The target is ribosome maturation factor RimM from Myxococcota.

Target sequence: MARDSSEFLEIGYVARPHGIRGELRVVTHEPSSSTLLSVSRMAIADAVYEVASVRAVSGGGSADGAFLVRLRGLGDRNAAELLRGRPVGVARDELPLEDDEVFLADLVGCAVVLEDGTAYGVIAAIDAGPQDRLVIHDGEVERLLPLVSEFVLDVDLEAERVVVAPPEGLPESPRR

Starting minibinder: GRRYVGPPFERKYTSKKGNEYTLKFFPFENSGLNYYYTVVRREGRKPMEVSVNADSDEEAFRAVAEIIEEEEQ

A model of the two together, with the target as the first chain:
Amino acid sequence: MARDSSEFLEIGYVARPHGIRGELRVVTHEPSSSTLLSVSRMAIADAVYEVASVRAVSGGGSADGAFLVRLRGLGDRNAAELLRGRPVGVARDELPLEDDEVFLADLVGCAVVLEDGTAYGVIAAIDAGPQDRLVIHDGEVERLLPLVSEFVLDVDLEAERVVVAPPEGLPESPRR
Amino acid sequence: GRRYVGPPFERKYTSKKGNEYTLKFFPFENSGLNYYYTVVRREGRKPMEVSVNADSDEEAFRAVAEIIEEEEQ
């Protein structure tokens, strides 16, 4: 291969333009999907657009996967009209596995301790993906701990504290 | 991949029509771009979920406030 390229997967379609400022009403094929709230790019009609904003809209008495989307470079209704009916794709590496993204973000900043109370660092970030991982900073060391019940024993958001039992030999790398 | 990068934070916002909102922001980055997932709450209404591209907390707040004002028009 001459270079890497992203694969875009169809997750919905443009139902219609919204308003006069180039917003699109996008409907997801899976009504419960929240994927559009977390992506940075959308592929529509053989072009890739950077996302400026996305908001979920309430269905008026029925649940559907509807979102109002504003894309950079798409600033008026006439341009948006050309996209009516077109499939909307998102990059494969930006797909969530339908986890509750709000709960994961609340973990950032929590102190991490072992079962015996020994300090193990602070959650600096969450790498969301097929296997969510806690990015734990402990001084100049970074550890990536899978977010699974075998390793993450207790979460106390009120105390901002997470108790872990990491596997033996968990890799460490220099903090960046 | 998507990375949640900062602690969540809250802001209060009173719209031009006088409606009071509580906004909870969850910073994340994706593909080198900064986004804020935001839960927009108003008493008596279902929460609205918003994601905005923004390079600072203040920019994100202004972007969500603008969306609220547009929705109220």
């Amino acid at each position: 291969m001459a270079r890497d390229s992203s694969e875009f997967l169809e997750i919905g379609y443009v139902a219609r333009p919204h308003g006069i400022r180039g917003e699109l009403r996008v409907v997801t094929h899976e009504p419960s999907s929240s994927t559009l709230l977390s992506v940075s790019r959308m592929a529509i009609a053989d072009a890739v657009y950077e996302v400026a904003s996305v908001r979920a809209v309430s269905g008026g008495g029925s649940a559907d996967g509807a979102f109002l989307v504003r894309l950079r470079g798409l600033g008026d209704r006439n341009a948006a009209e050309l996209l009516r009916g077109r499939p909307v794709g998102v990059a494969r590496d930006e797909l969530p596995l339908e986890d509750d993204e709000v709960f994961l973000a609340d973990l950032v900043g929590c102190a991490v301790v072992l079962e015996d109370g020994t300090a193990y660092g602070v959650i600096a970030a969450i790498d969301a993906g097929p296997q969510d991982r806690l990015v734990i900073h402990d001084g100049e060391v970074e550890r990536l701990l899978p977010l699974v019940s075998e390793f993450v024993l207790d979460v106390d958001l009120e105390a901002e504290r997470v108790v872990v039992a990491p596997p033996e030999g968990l890799p460490e790398s220099p903090r960046r | 991949g998507r990375r949640y990068v900062g602690p969540p934070f809250e802001r209060k916002y009173t719209s031009k029509k006088g409606n009071e909102y509580t906004l909870k922001f969850f910073p994340f980055e994706n593909s080198g771009l900064n986004y804020y997932y935001t839960v927009v709450r108003r008493e008596g209404r279902k929460p609205m979920e918003v994601s905005v591209n923004a390079d600072s907390d203040e920019e994100a707040f202004r972007a969500v406030a603008e969306i609220i004002e547009e929705e109220e028009q």

All structures and outcomes here came from model predictions, not from experiments.

After Y37A, in the binder's third strand, the predicted affinity was about the same. The tyrosine had rested against target V102, while the alanine made no lasting contact, so that hydrophobic patch apparently added little. The starting sequence remained the working design.

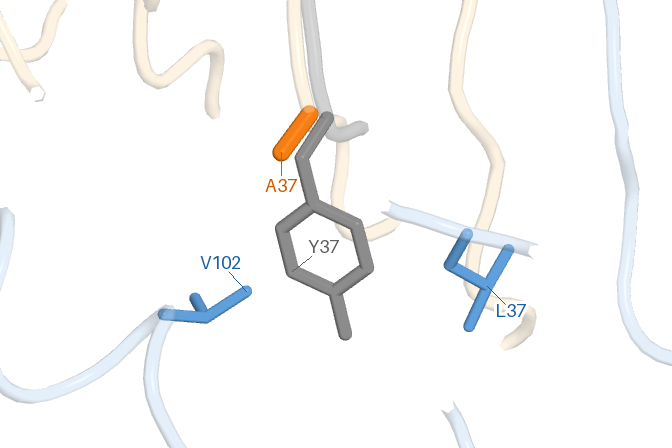
Y37A beside target L37 and V102, with the old side chain in gray, the new one in orange and target residues in blue. The close-ups each come from a single predicted structure, whose polar contacts are dashed; only those that persist from model to model count as bonds in the text.

The next design carried S31K, and its computed affinity fell far below the working design's. This loop serine had hydrogen-bonded to target E94. A lysine might seem a natural partner for a glutamate, but the binder could no longer be placed reliably on the target. The site may lack room for a long side chain, and the serine was kept.

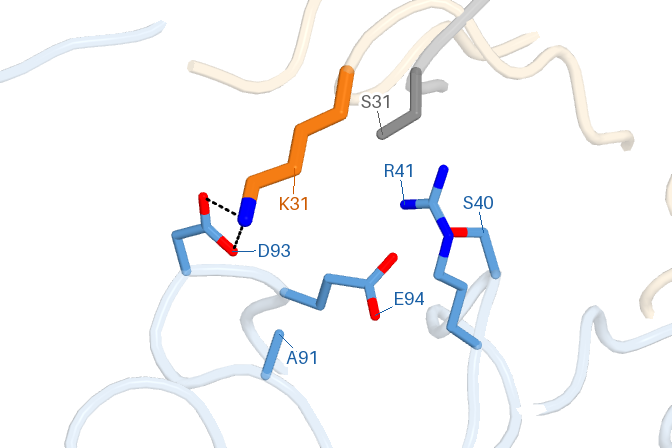
S31K with target S40, R41, D93 and E94.

In this binder, M48W sharply reduced predicted binding. M48, in the fourth strand, had only grazed target R55 and A56, yet with tryptophan no convincing complex formed. Its binder neighbor E49 paired backbone to backbone with target A56, so the bulky ring may have obstructed that strand pairing. The mutation was dropped.

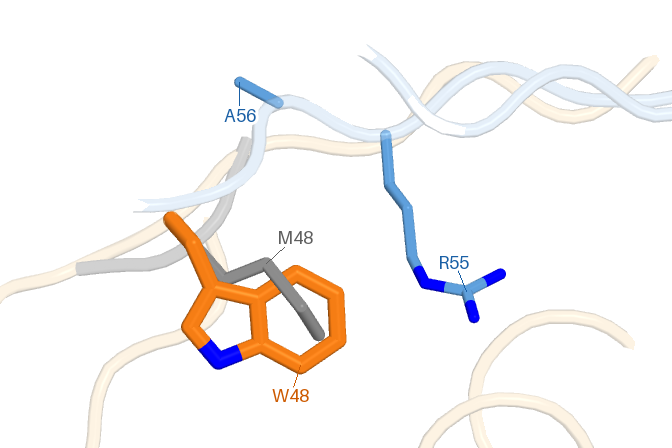
M48W laid onto the earlier design's pose, next to target R55 and A56.

For Y37T, the computed result was weaker binding. Threonine gave up the contact with target V102 and only brushed target L37. Alanine had lost the same contact at no cost, so the contacts did not explain the decline. Perhaps a branched, polar side chain fitted poorly here. Y37 stayed.

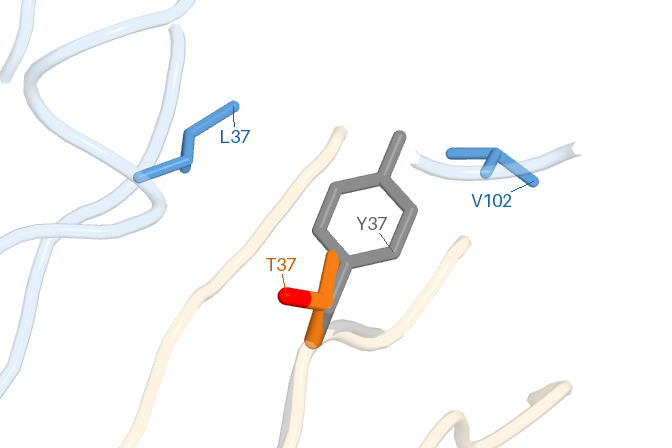
Y37T with target L37 and V102.

After N30Y, the predicted affinity was much lower. The asparagine, in the binder's second strand, had hydrogen-bonded to the backbone of target S38 and leaned on target E94. The tyrosine design had no dependable bound arrangement, which suggested that an aromatic ring was too large for the spot, and it was set aside.

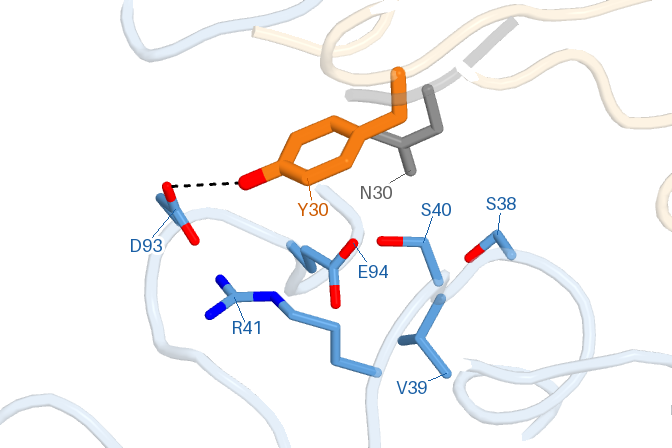
N30Y among target S38, S40, R41 and E94.

With N53R on the binder, modelled affinity rose above the working design's. Both residues, in the fourth strand, lay against target A52 and paired with its backbone. The asparagine had also hydrogen-bonded to target R72, whereas the arginine formed a salt bridge with target E50. Trading a neutral hydrogen bond for a charge pair probably accounted for the gain. N53R joined the working design.

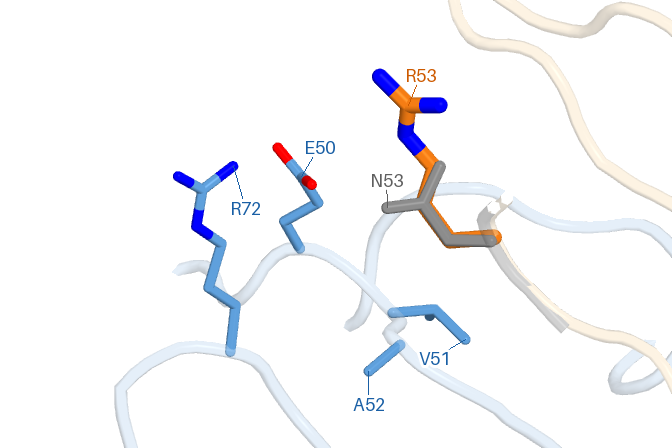
N53R with target E50, A52 and R72.

Together, Y35N, I67S and E70D reduced predicted binding. In the third strand, Y35 had covered target S40 and V51 and hydrogen-bonded to the V51 backbone, while N35 only hydrogen-bonded to S40. On the binder's helix, S67 hardly reached target R55, which isoleucine had packed against. D70 switched its salt bridge from target R70 to R21 and stayed near the like-charged target E23.

Elsewhere, binder N30 and L33 gained contacts with target S40, as did binder V52 with target S53. Losing the packing of two large side chains was a plausible cause of the decline, but no single mutation could be blamed, and none was kept.

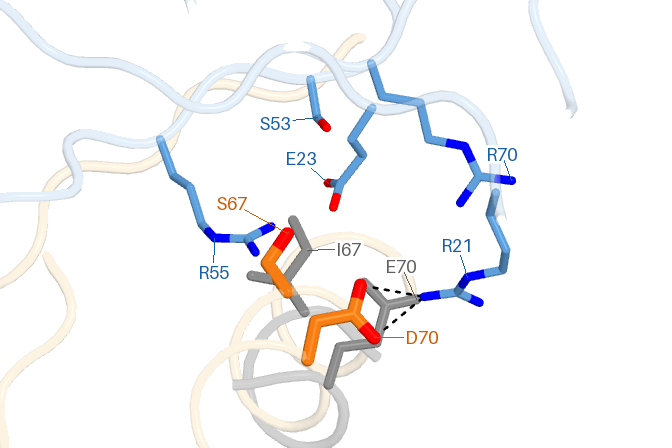
E70D and I67S with target R21, E23, R55 and R70.

Computed binding for Y35F was essentially unaltered. Phenylalanine still lay against target S40 and V51 but lacked the hydroxyl that had bonded to the V51 backbone. The ring therefore seemed to be the useful part of this residue. The working design retained tyrosine.

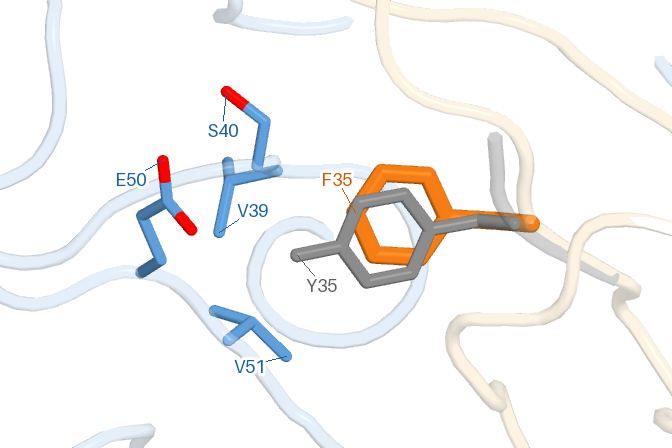
Y35F with target V39, S40, E50 and V51.

After G1M, the predicted affinity hardly moved. The binder's first residue kept its backbone hydrogen bond to target D93, and the new side chain settled against target A128 and G129. Packing at a flexible chain end may bring little net benefit, and the glycine stayed.

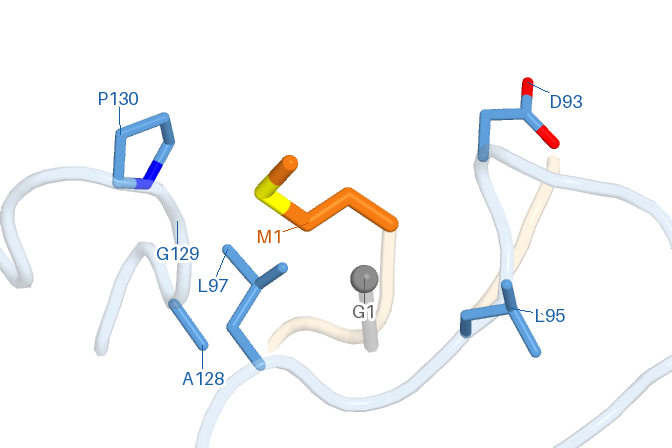
G1M with target D93, A128 and G129.

The E70K design had lower modelled affinity than the working design. The helix glutamate had formed a salt bridge with target R70 while sitting near the negative target E23. Lysine paired with E23 instead, but lost the R70 bridge and came close to the positive target R55. Either charge met some repulsion on this mixed patch, but the arginines seemed to tip it toward an acid, and E70 was retained.

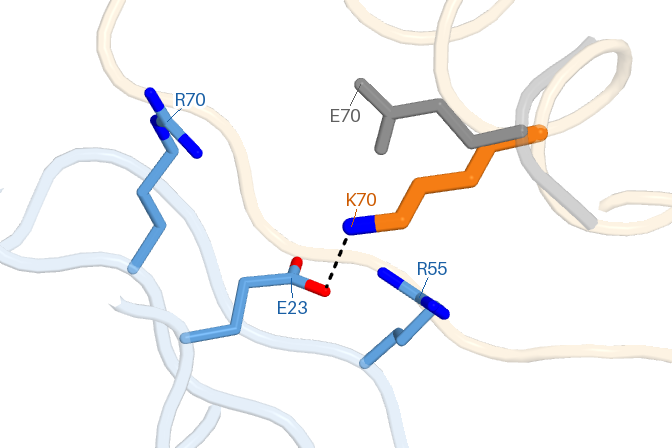
E70K with target E23, R55 and R70.

In this binder, N30V boosted predicted binding. Valine lost the hydrogen bond to the backbone of target S38, kept the contact with target E94 and added packing against target S40. Given the tyrosine result, the site appeared to suit a compact side chain, with a snug fit worth more than the polar bond. N30V was carried forward alongside N53R.

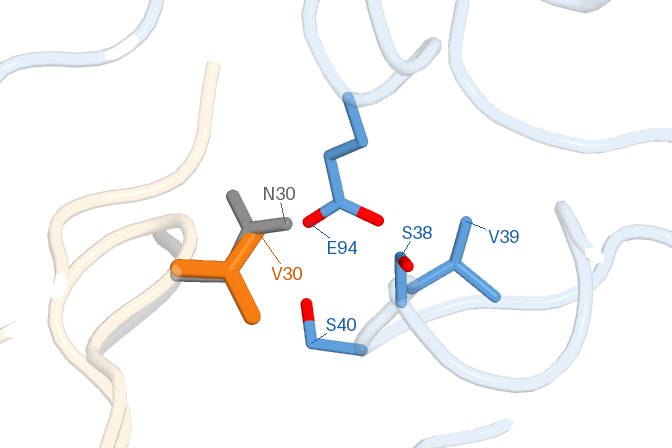
N30V with target S38, S40 and E94.

For P7I, the calculation gave about the same binding. The loop proline had touched target V108, whereas isoleucine touched target G109, and binder F26 picked up a contact with target D106. This looked like an even exchange of peripheral contacts, and the mutation was not kept.

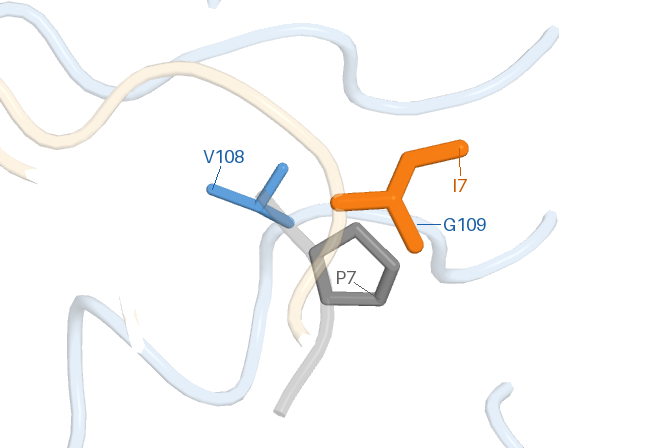
P7I with target V108 and G109.

After R3F, F26V and S31D together, the predicted affinity was lower. F3, in the N-terminal loop, still rested on target D127 but lost arginine's salt bridge to it and the contact with target A125. In the second strand, F26 had packed against target V102 and A105, while valine only skimmed A105. S31 had by now been hydrogen-bonding to target R41 and E94. Aspartate bonded to target S40 and formed a salt bridge with R41, but put a negative charge beside E94.

Binder R2 also gained hydrogen bonds to the backbone of target L95 and P96, binder Y4 reached target A128, and binder G1 let go of target D93. Any of the three mutations could have caused the decline, and all were dropped.

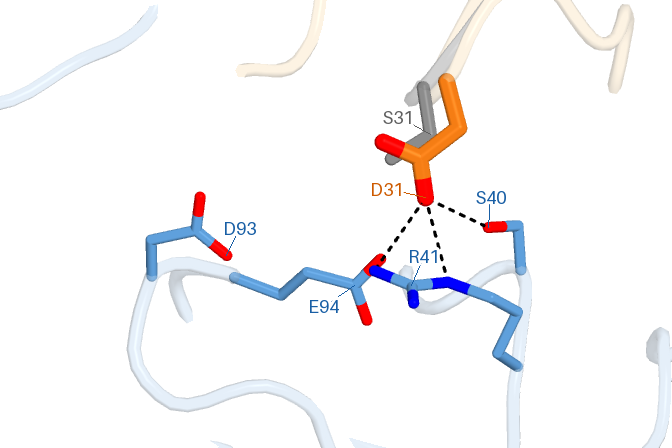
S31D with target S40, R41, D93 and E94.

With S31Y on the binder, computed affinity dropped far below the working design's. The tyrosine hydrogen-bonded to target R41 and D93 and packed against R41 and E94, but serine's hydrogen bond to E94 was gone. Binder R2 added bonds to the backbone of target S38 and E94. These contacts did not readily explain so large a loss, though together with S31K the result suggested a need for a small residue here. The serine stayed.

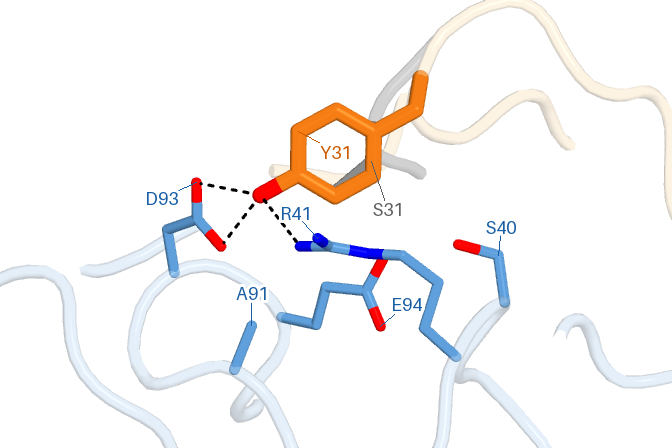
S31Y with target R41, D93 and E94.

In combination, Y4I, K24N and E49D boosted predicted binding, and the binder shifted on the target. Y4, in the N-terminal loop, had hydrogen-bonded to target E101, paired with the backbone of target I126, and packed against both of them and A105. Isoleucine merely brushed target L104. In the second strand, K24 had formed a salt bridge with target D106, while asparagine held no steady contact.

In the fourth strand, D49 preserved glutamate's packing on target L37 and backbone pairing with target A56. It also met the target's glycine-rich loop, resting on G60 and hydrogen-bonding to the G61 backbone. The shorter acid may have let that loop sit closer, but the mutations were not tested separately, so none could take the credit alone. All three were kept.

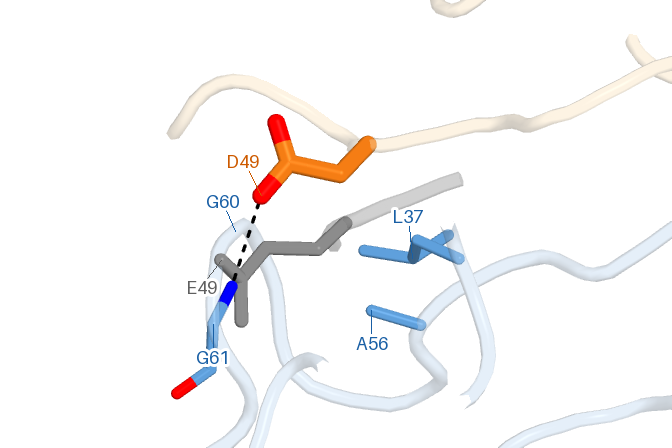
E49D with target L37, A56, G60 and G61.

The best design overall thus carried Y4I, K24N, N30V, E49D and N53R. It was predicted to bind far better than the starting sequence, with a confidently modelled interface.

Final sequence: GRRIVGPPFERKYTSKKGNEYTLNFFPFEVSGLNYYYTVVRREGRKPMDVSVRADSDEEAFRAVAEIIEEEEQ

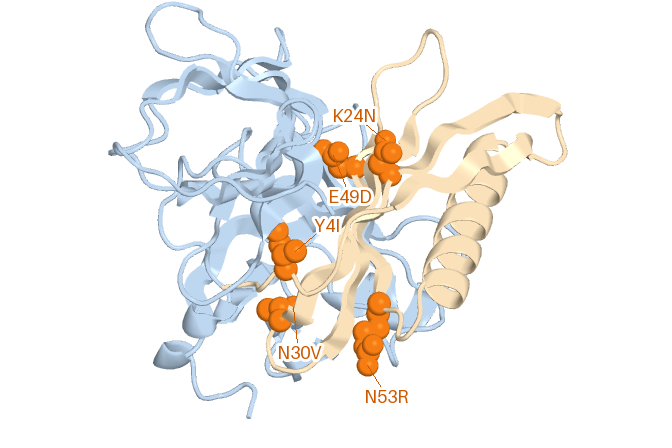
The whole final complex, with the target in pale blue, the binder in pale orange and side chains that differ from the start as orange spheres.

Overall, the predictions favored a binder strand running along target residues 52 to 56, with binder positions 49, 51 and 53 pairing with the backbone of target A56, V54 and A52. On that strand, they favored an arginine at 53 to reach target E50. The best design also had a serine at 51 bonded to the backbone of target L37, and an aspartate at 49 by target G60 and G61, though the aspartate was only tested in combination.

Nearby on the binder, the predictions favored a compact valine at 30, a small hydrogen-bonding serine at 31 facing target R41 and E94, and an aromatic ring at 35 over target S40 and V51, with the hydroxyl optional. On the helix, glutamate was preferred to lysine at 70, while I67 and E71 flanked target R55. Binder position 37 accepted alanine, extra hydrophobic bulk at 1 or 7 brought no clear gain, and the original contacts at 4 and 24 were dispensable in the shifted pose.

The changes the predictions disfavored most were large side chains at binder positions 30 and 31 and a tryptophan at 48. Threonine at 37 and lysine at 70 also cost predicted affinity, as did shrinking positions 35, 67 and 70 together or combining R3F, F26V and S31D.